Substitutions in a minibinder against a baseplate wedge subunit

The binder, a helical miniprotein of 64 residues, covers a surface of the baseplate wedge subunit formed by several helices and nearby loops. Aromatic and aliphatic side chains make up much of this surface, alongside polar and acidic ones.

Target sequence: MIFSIFEKTDYQGVETADIFKNLNYYHKQIIPSFTTIQYKIRGDYRPEQIAYELYGDTSLYWLILLLNQRVDPFYDWVQPNESVAENAIYRYQYIDGNEQVHHHVDEQGRWWFDMIEDPENPRNWYNKFDWENNVPEEGQEDFRELLYHGVMIPVSVDEFEFNKNETNRVINILSRDDISTYISTFMKLAGV

Starting binder: MDFEEFLKSLKDSLKEMREKGKKPDKSYVLGMLDHLFRYYIGEITEEEFEELSEELFEKFKNEN

However plausible they seem, all structures and binding outcomes here are computed, not measured. Each round is compared with the reference, the best design so far. Residues belong to the binder unless assigned to the target.

Round 1. Problem: In helix 1, Phe3 rests against target Asn22, Leu23 and Tyr26, and Leu7 against target Tyr26 and Ala190. What would you expect Phe3Asp with Leu7Asn to do to binding? Solution: Probably weaken it greatly. The prediction yields no reliable placement. Small polar side chains presumably cover the patch around target Tyr26 poorly, though either substitution could be responsible.

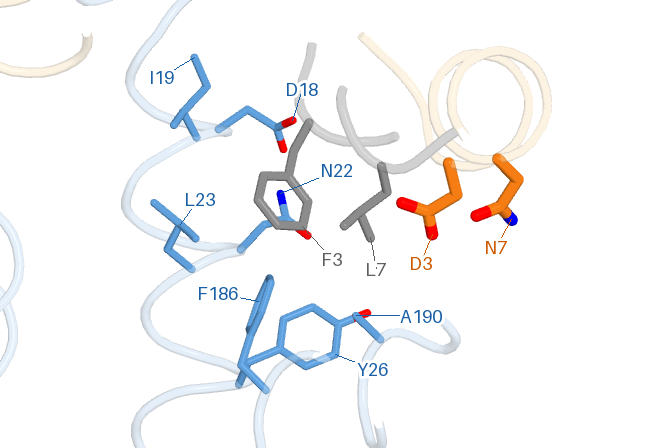
Phe3Asp and Leu7Asn overlaid on the reference pose near target Leu23, Tyr26 and Ala190, with old side chains gray, new ones orange and target residues blue. Dashes in these pictures mark polar contacts in a single prediction; the discussion ignores those that don't recur across predictions.

Round 2. Problem: Asp2 only grazes target Asp18. What is the expected binding outcome of Asp2Leu? Solution: Likely improved relative to the reference, so it is carried forward. Leu2 lies against target Glu15 and Asp18. It may help by removing a negative charge beside two acidic residues while covering their nonpolar stems.

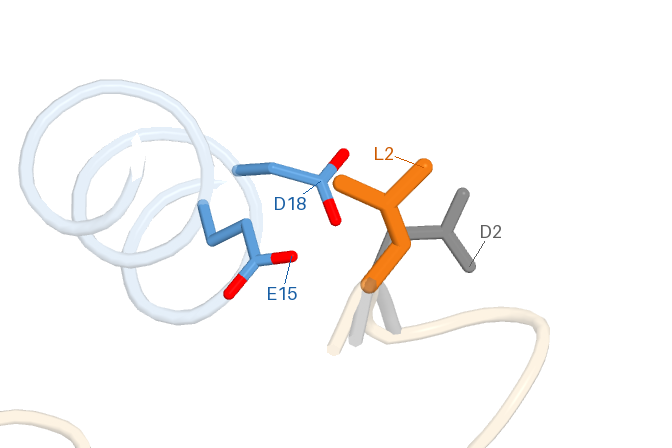
Asp2Leu beside target Glu15 and Asp18.

Round 3. Problem: Lys26 in helix 2 hydrogen-bonds to target Ser180 and Ser184 and touches target Ile183, while loop residue Gly42 brushes target Lys8. Could you say whether Lys26Leu with Gly42Val favours binding? Solution: No, it is predicted to be strongly unfavourable. No dependable complex emerges. Leucine cannot make lysine's side-chain hydrogen bonds, and valine may strain a loop suited to glycine.

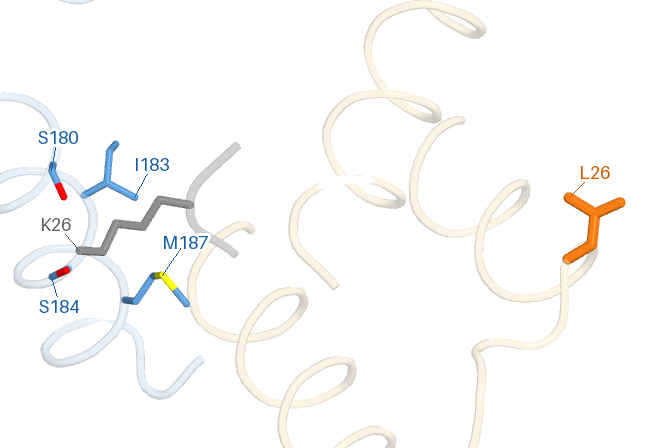
Lys26Leu overlaid on the reference pose near target Ser180, Ile183 and Ser184.

Round 4. Problem: Tyr40 covers target Thr16, Ile19 and Phe20 and makes a backbone hydrogen bond to target Lys8, which Gly42 brushes. Is Tyr40Leu with Gly42Ile favourable or unfavourable? Solution: Very unfavourable in the prediction, which leaves the binder's position uncertain. A branched residue again replaces Gly42, so loop strain is plausible, but Leu40 may also fit poorly.

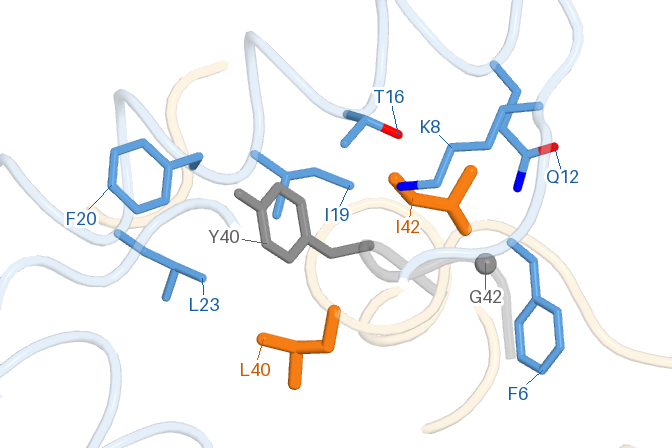
Tyr40Leu and Gly42Ile overlaid on the reference pose near target Lys8, Thr16, Ile19 and Phe20.

Round 5. Problem: Lys26 bonds to the two target serines, and Leu33 sits against target Trp62 and Phe186. Which direction does binding move with Lys26Met and Leu33Gln? Solution: Sharply downward, as modelled, with no trustworthy pose. Methionine gives up the hydrogen bonds and glutamine brings a polar amide to an aromatic patch. Either could explain the drop.

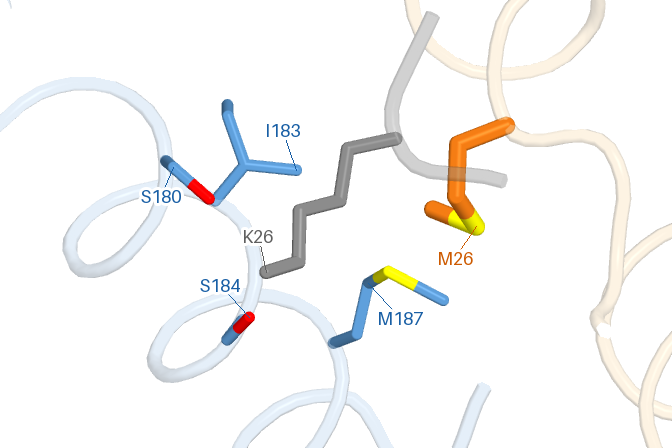
Lys26Met overlaid on the reference pose near target Ser180, Ile183 and Ser184.

Round 6. Problem: Asp12 has no lasting target contact, and Leu30 touches target Ile183. What, if anything, should Asp12Arg with Leu30Ile do to binding? Solution: The prediction is that they strengthen it, and both are kept. Ile30 reaches target Ser59 and Leu60 as well as Ile183, although Leu36 loses target Leu23 and Ile41 loses target Tyr61. Isoleucine's shape may suit this spot better, but Arg12 could contribute indirectly.

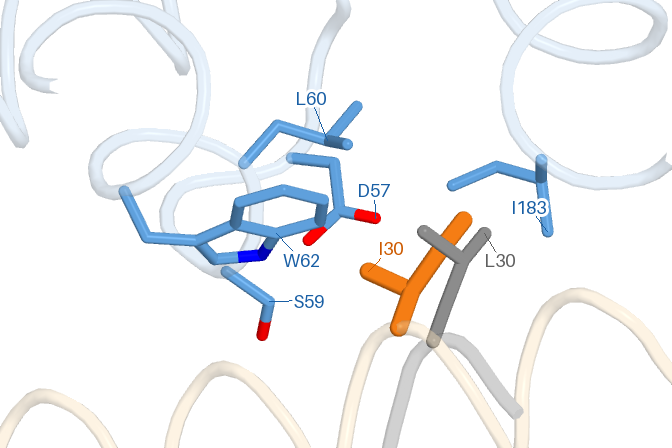
Leu30Ile among target Ser59, Leu60 and Ile183.

Round 7. Problem: Phe37 nestles among target Phe20, Leu23, Trp62, Leu65 and Leu66, and loop residue Glu43 lies near the like-charged target Glu48. What outcome is expected from Phe37Val with Glu43Met? Solution: Binding is likely much impaired, and the binder cannot be placed reliably. Valine is probably too small for this hydrophobic pocket, outweighing any relief of charge repulsion.

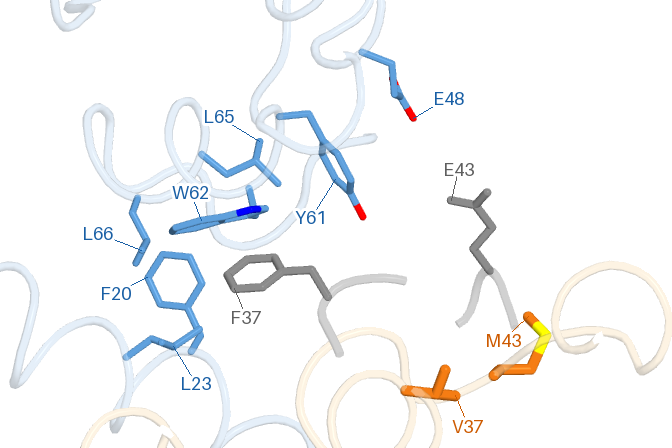
Phe37Val and Glu43Met overlaid on the reference pose near target Phe20, Glu48, Trp62 and Leu65.

Round 8. Problem: Lys11 touches target Val192, and Val29 fits against target Ile183, Phe186 and Met187. May I ask whether Lys11Val with Val29Trp is favourable? Solution: No, the computed result is far worse, without a convincing complex. Tryptophan probably overfills the space that valine occupies, though losing Lys11 may also matter.

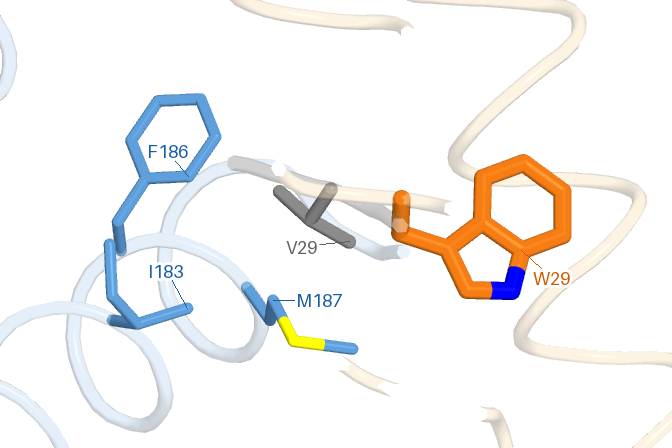
Val29Trp overlaid on the reference pose near target Ile183, Phe186 and Met187.

Round 9. Problem: Binder Phe6 makes no consistent target contact. Tyr40 covers target Thr16, Ile19 and Phe20 and now hydrogen-bonds to the backbone of target Val71. Is Phe6Trp with Tyr40Thr favourable or unfavourable? Solution: Neither; the prediction looks neutral, and the reference stands. Thr40 keeps those three packing partners without the bond, and Trp6 grazes target Phe186. New hydrogen bonds, from Lys11 to the backbone of target Ala190 and from Glu43 to target Tyr61, may compensate. A ring at position 40 thus seems dispensable here, casting more suspicion on Gly42Ile in round 4.

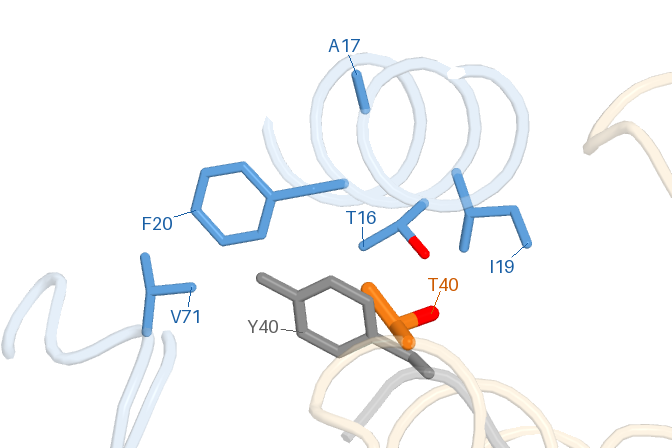
Tyr40Thr beside target Thr16, Ile19, Phe20 and Val71.

Round 10. Problem: Leu33 meets target Leu23, Trp62 and Phe186, and Tyr39 leans on target Ile19. Which way does binding move with Leu33Arg and Tyr39Thr? Solution: Steeply downward in the prediction, with no settled pose. Burying arginine's charge among hydrophobic residues is the likeliest cost, and threonine may also cover target Ile19 less well.

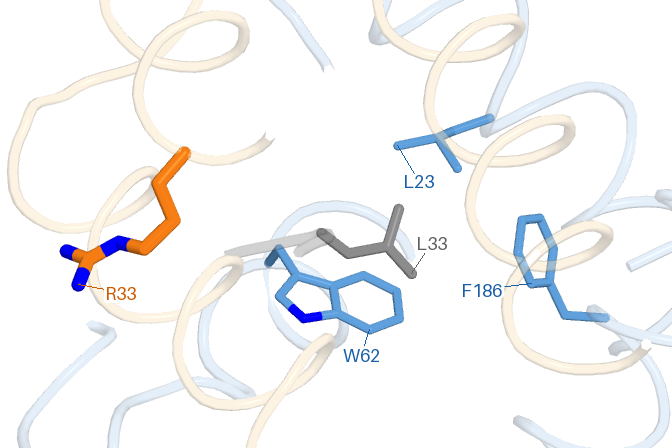
Leu33Arg overlaid on the reference pose near target Leu23, Trp62 and Phe186.

Round 11. Problem: Binder Phe3 rests against target Asn22, Leu23 and Tyr26, while Phe49 in helix 3 skims the target's own Phe3 and Phe6. What would you expect Phe3Arg with Phe49Leu to do to binding? Solution: Probably weaken it severely, and the modelled placement is unreliable. As in round 1, a charge replaces the ring at position 3, suggesting a need for hydrophobic packing there, though neither round isolates it.

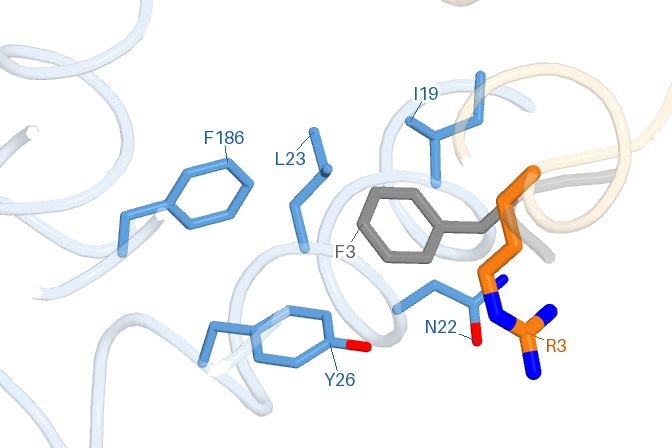
Phe3Arg near target Asn22, Leu23 and Tyr26.

Round 12. Problem: Arg38 in helix 2 lies along target Tyr61 and makes a backbone hydrogen bond to it. What is the expected outcome of Arg38Val? Solution: Binding is likely greatly impaired, with no credible pose, and here a single substitution is responsible. Valine may be too short to cover the tyrosine, and its branching may unsettle the helix.

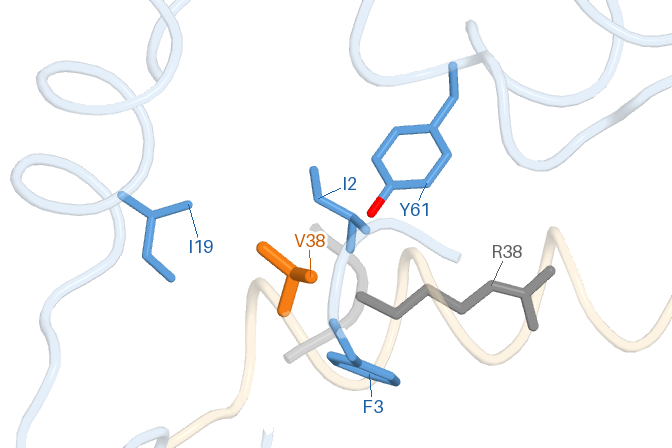
Arg38Val near target Tyr61.

Round 13. Problem: Binder Phe6 has no regular target partner, and Leu10 touches target Val192. Could you say whether Phe6Val with Leu10Glu is favourable? Solution: No, it is predicted to be very unfavourable, and the complex is poorly defined. Glutamate may disrupt a nonpolar contact, or the pair may loosen the binder's own core.

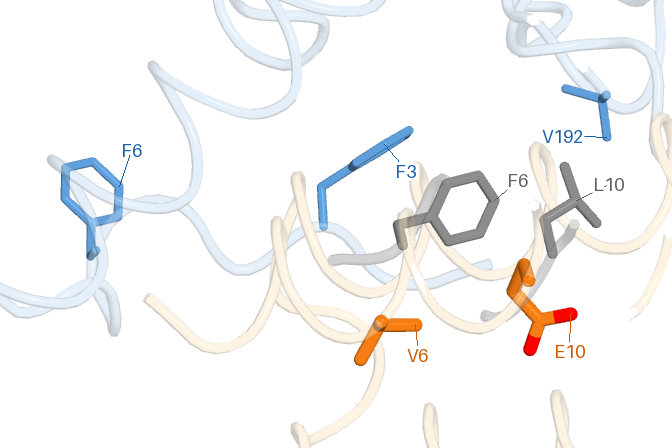
Leu10Glu and Phe6Val with target Phe3, Phe6 and Val192.

Round 14. Problem: Phe57 in helix 3 just reaches target Ile2. Is Phe57Tyr favourable or unfavourable? Solution: Neither; modelled binding is about the same, and the reference is unchanged. Tyr57 makes no lasting target contact, so its hydroxyl probably has little to gain or disturb.

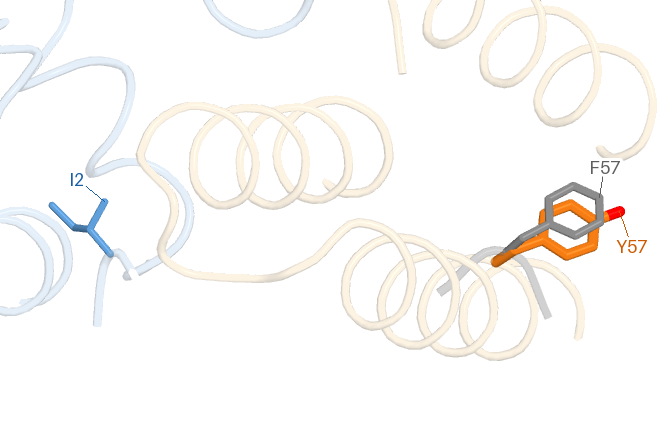
Phe57Tyr with target Ile2.

Round 15. Problem: Ser13 has no consistent target contact, and Glu46 in helix 3 touches target Phe6. Which direction does binding move with Ser13Tyr and Glu46Trp? Solution: Upward, as predicted, and both are kept. Neither new side chain holds a target contact, but the pose shifts. Binder Phe6 gains target Phe186 and Leu36 regains target Leu23, while Leu7 eases off target Ala190, and Leu10 and Leu14 leave target Val192. These contacts do not clearly explain the gain.

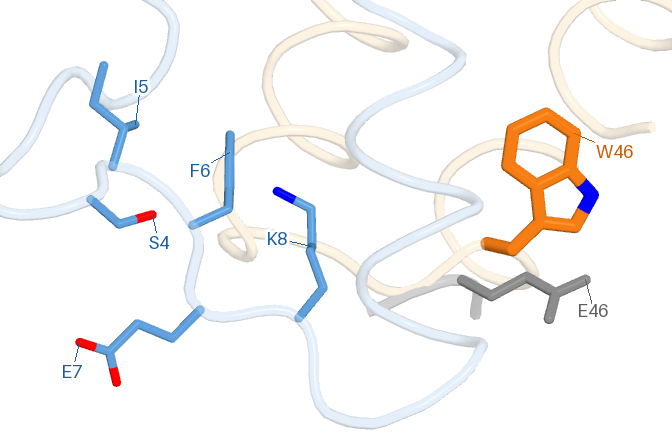
Glu46Trp with target Phe6, Glu7 and Lys8.

Round 16. Problem: Leu7 now only skims target Tyr26 and Ala190, and Leu33 meets target Leu23, Trp62 and Phe186. What would you expect Leu7Phe with Leu33Met to do to binding? Solution: Probably weaken it, by the prediction, so neither is kept. Phe7 sits more firmly on its partners, and Met33 retains leucine's. Leu10 replaces binder Phe6 against target Phe186, Asp34 gains a hydrogen bond to target Tyr61, and Lys11 loses target Gly191. The contacts give no clear cause, though methionine's flexibility or a nudged helix 1 might contribute.

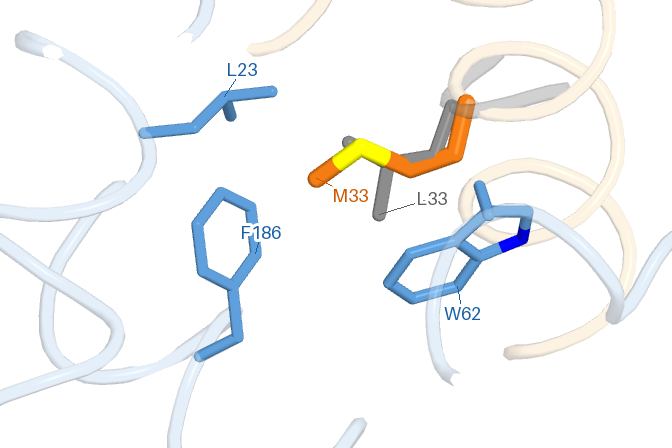
Leu33Met among target Leu23, Trp62 and Phe186.

The best design comes from round 15 and carries Asp2Leu, Asp12Arg, Ser13Tyr, Leu30Ile and Glu46Trp. It is predicted to bind far better than the start, with a confidently modelled interface.

Final binder: MLFEEFLKSLKRYLKEMREKGKKPDKSYVIGMLDHLFRYYIGEITWEEFEELSEELFEKFKNEN

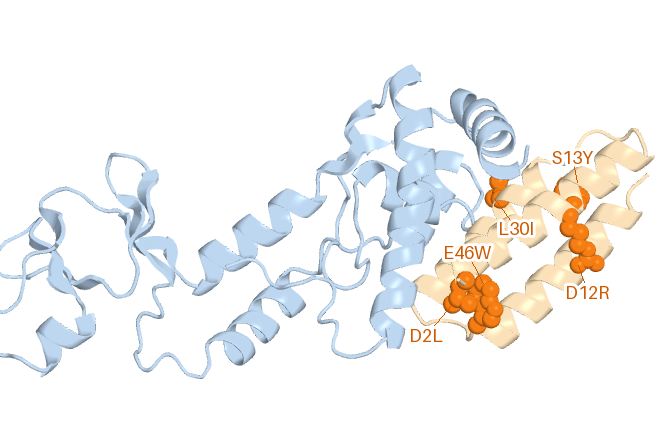
The final complex, with the target pale blue, the binder pale orange and side chains that differ from the start as orange spheres.

What does this target want? The predictions favour a hydrophobic face on helix 2: compact Val29, Ile30 reaching target Leu60, Leu33 against target Trp62 and Phe186, and a large ring at Phe37. Around it they favour Lys26 bonding to the target serines, a long Arg38 over target Tyr61, and Leu36, Tyr39 and Tyr40 covering target Ile19, with threonine apparently tolerated at 40. On helix 1 they favour aromatic Phe3 and uncharged Leu2 beside the target's acidic residues.

They disfavour valine at 38 and, on the less certain evidence of paired substitutions, polar or charged residues at 3, 7, 10 and 33, nonpolar replacements at 26, bulk at 29, a small residue at 37 and branched residues in place of Gly42.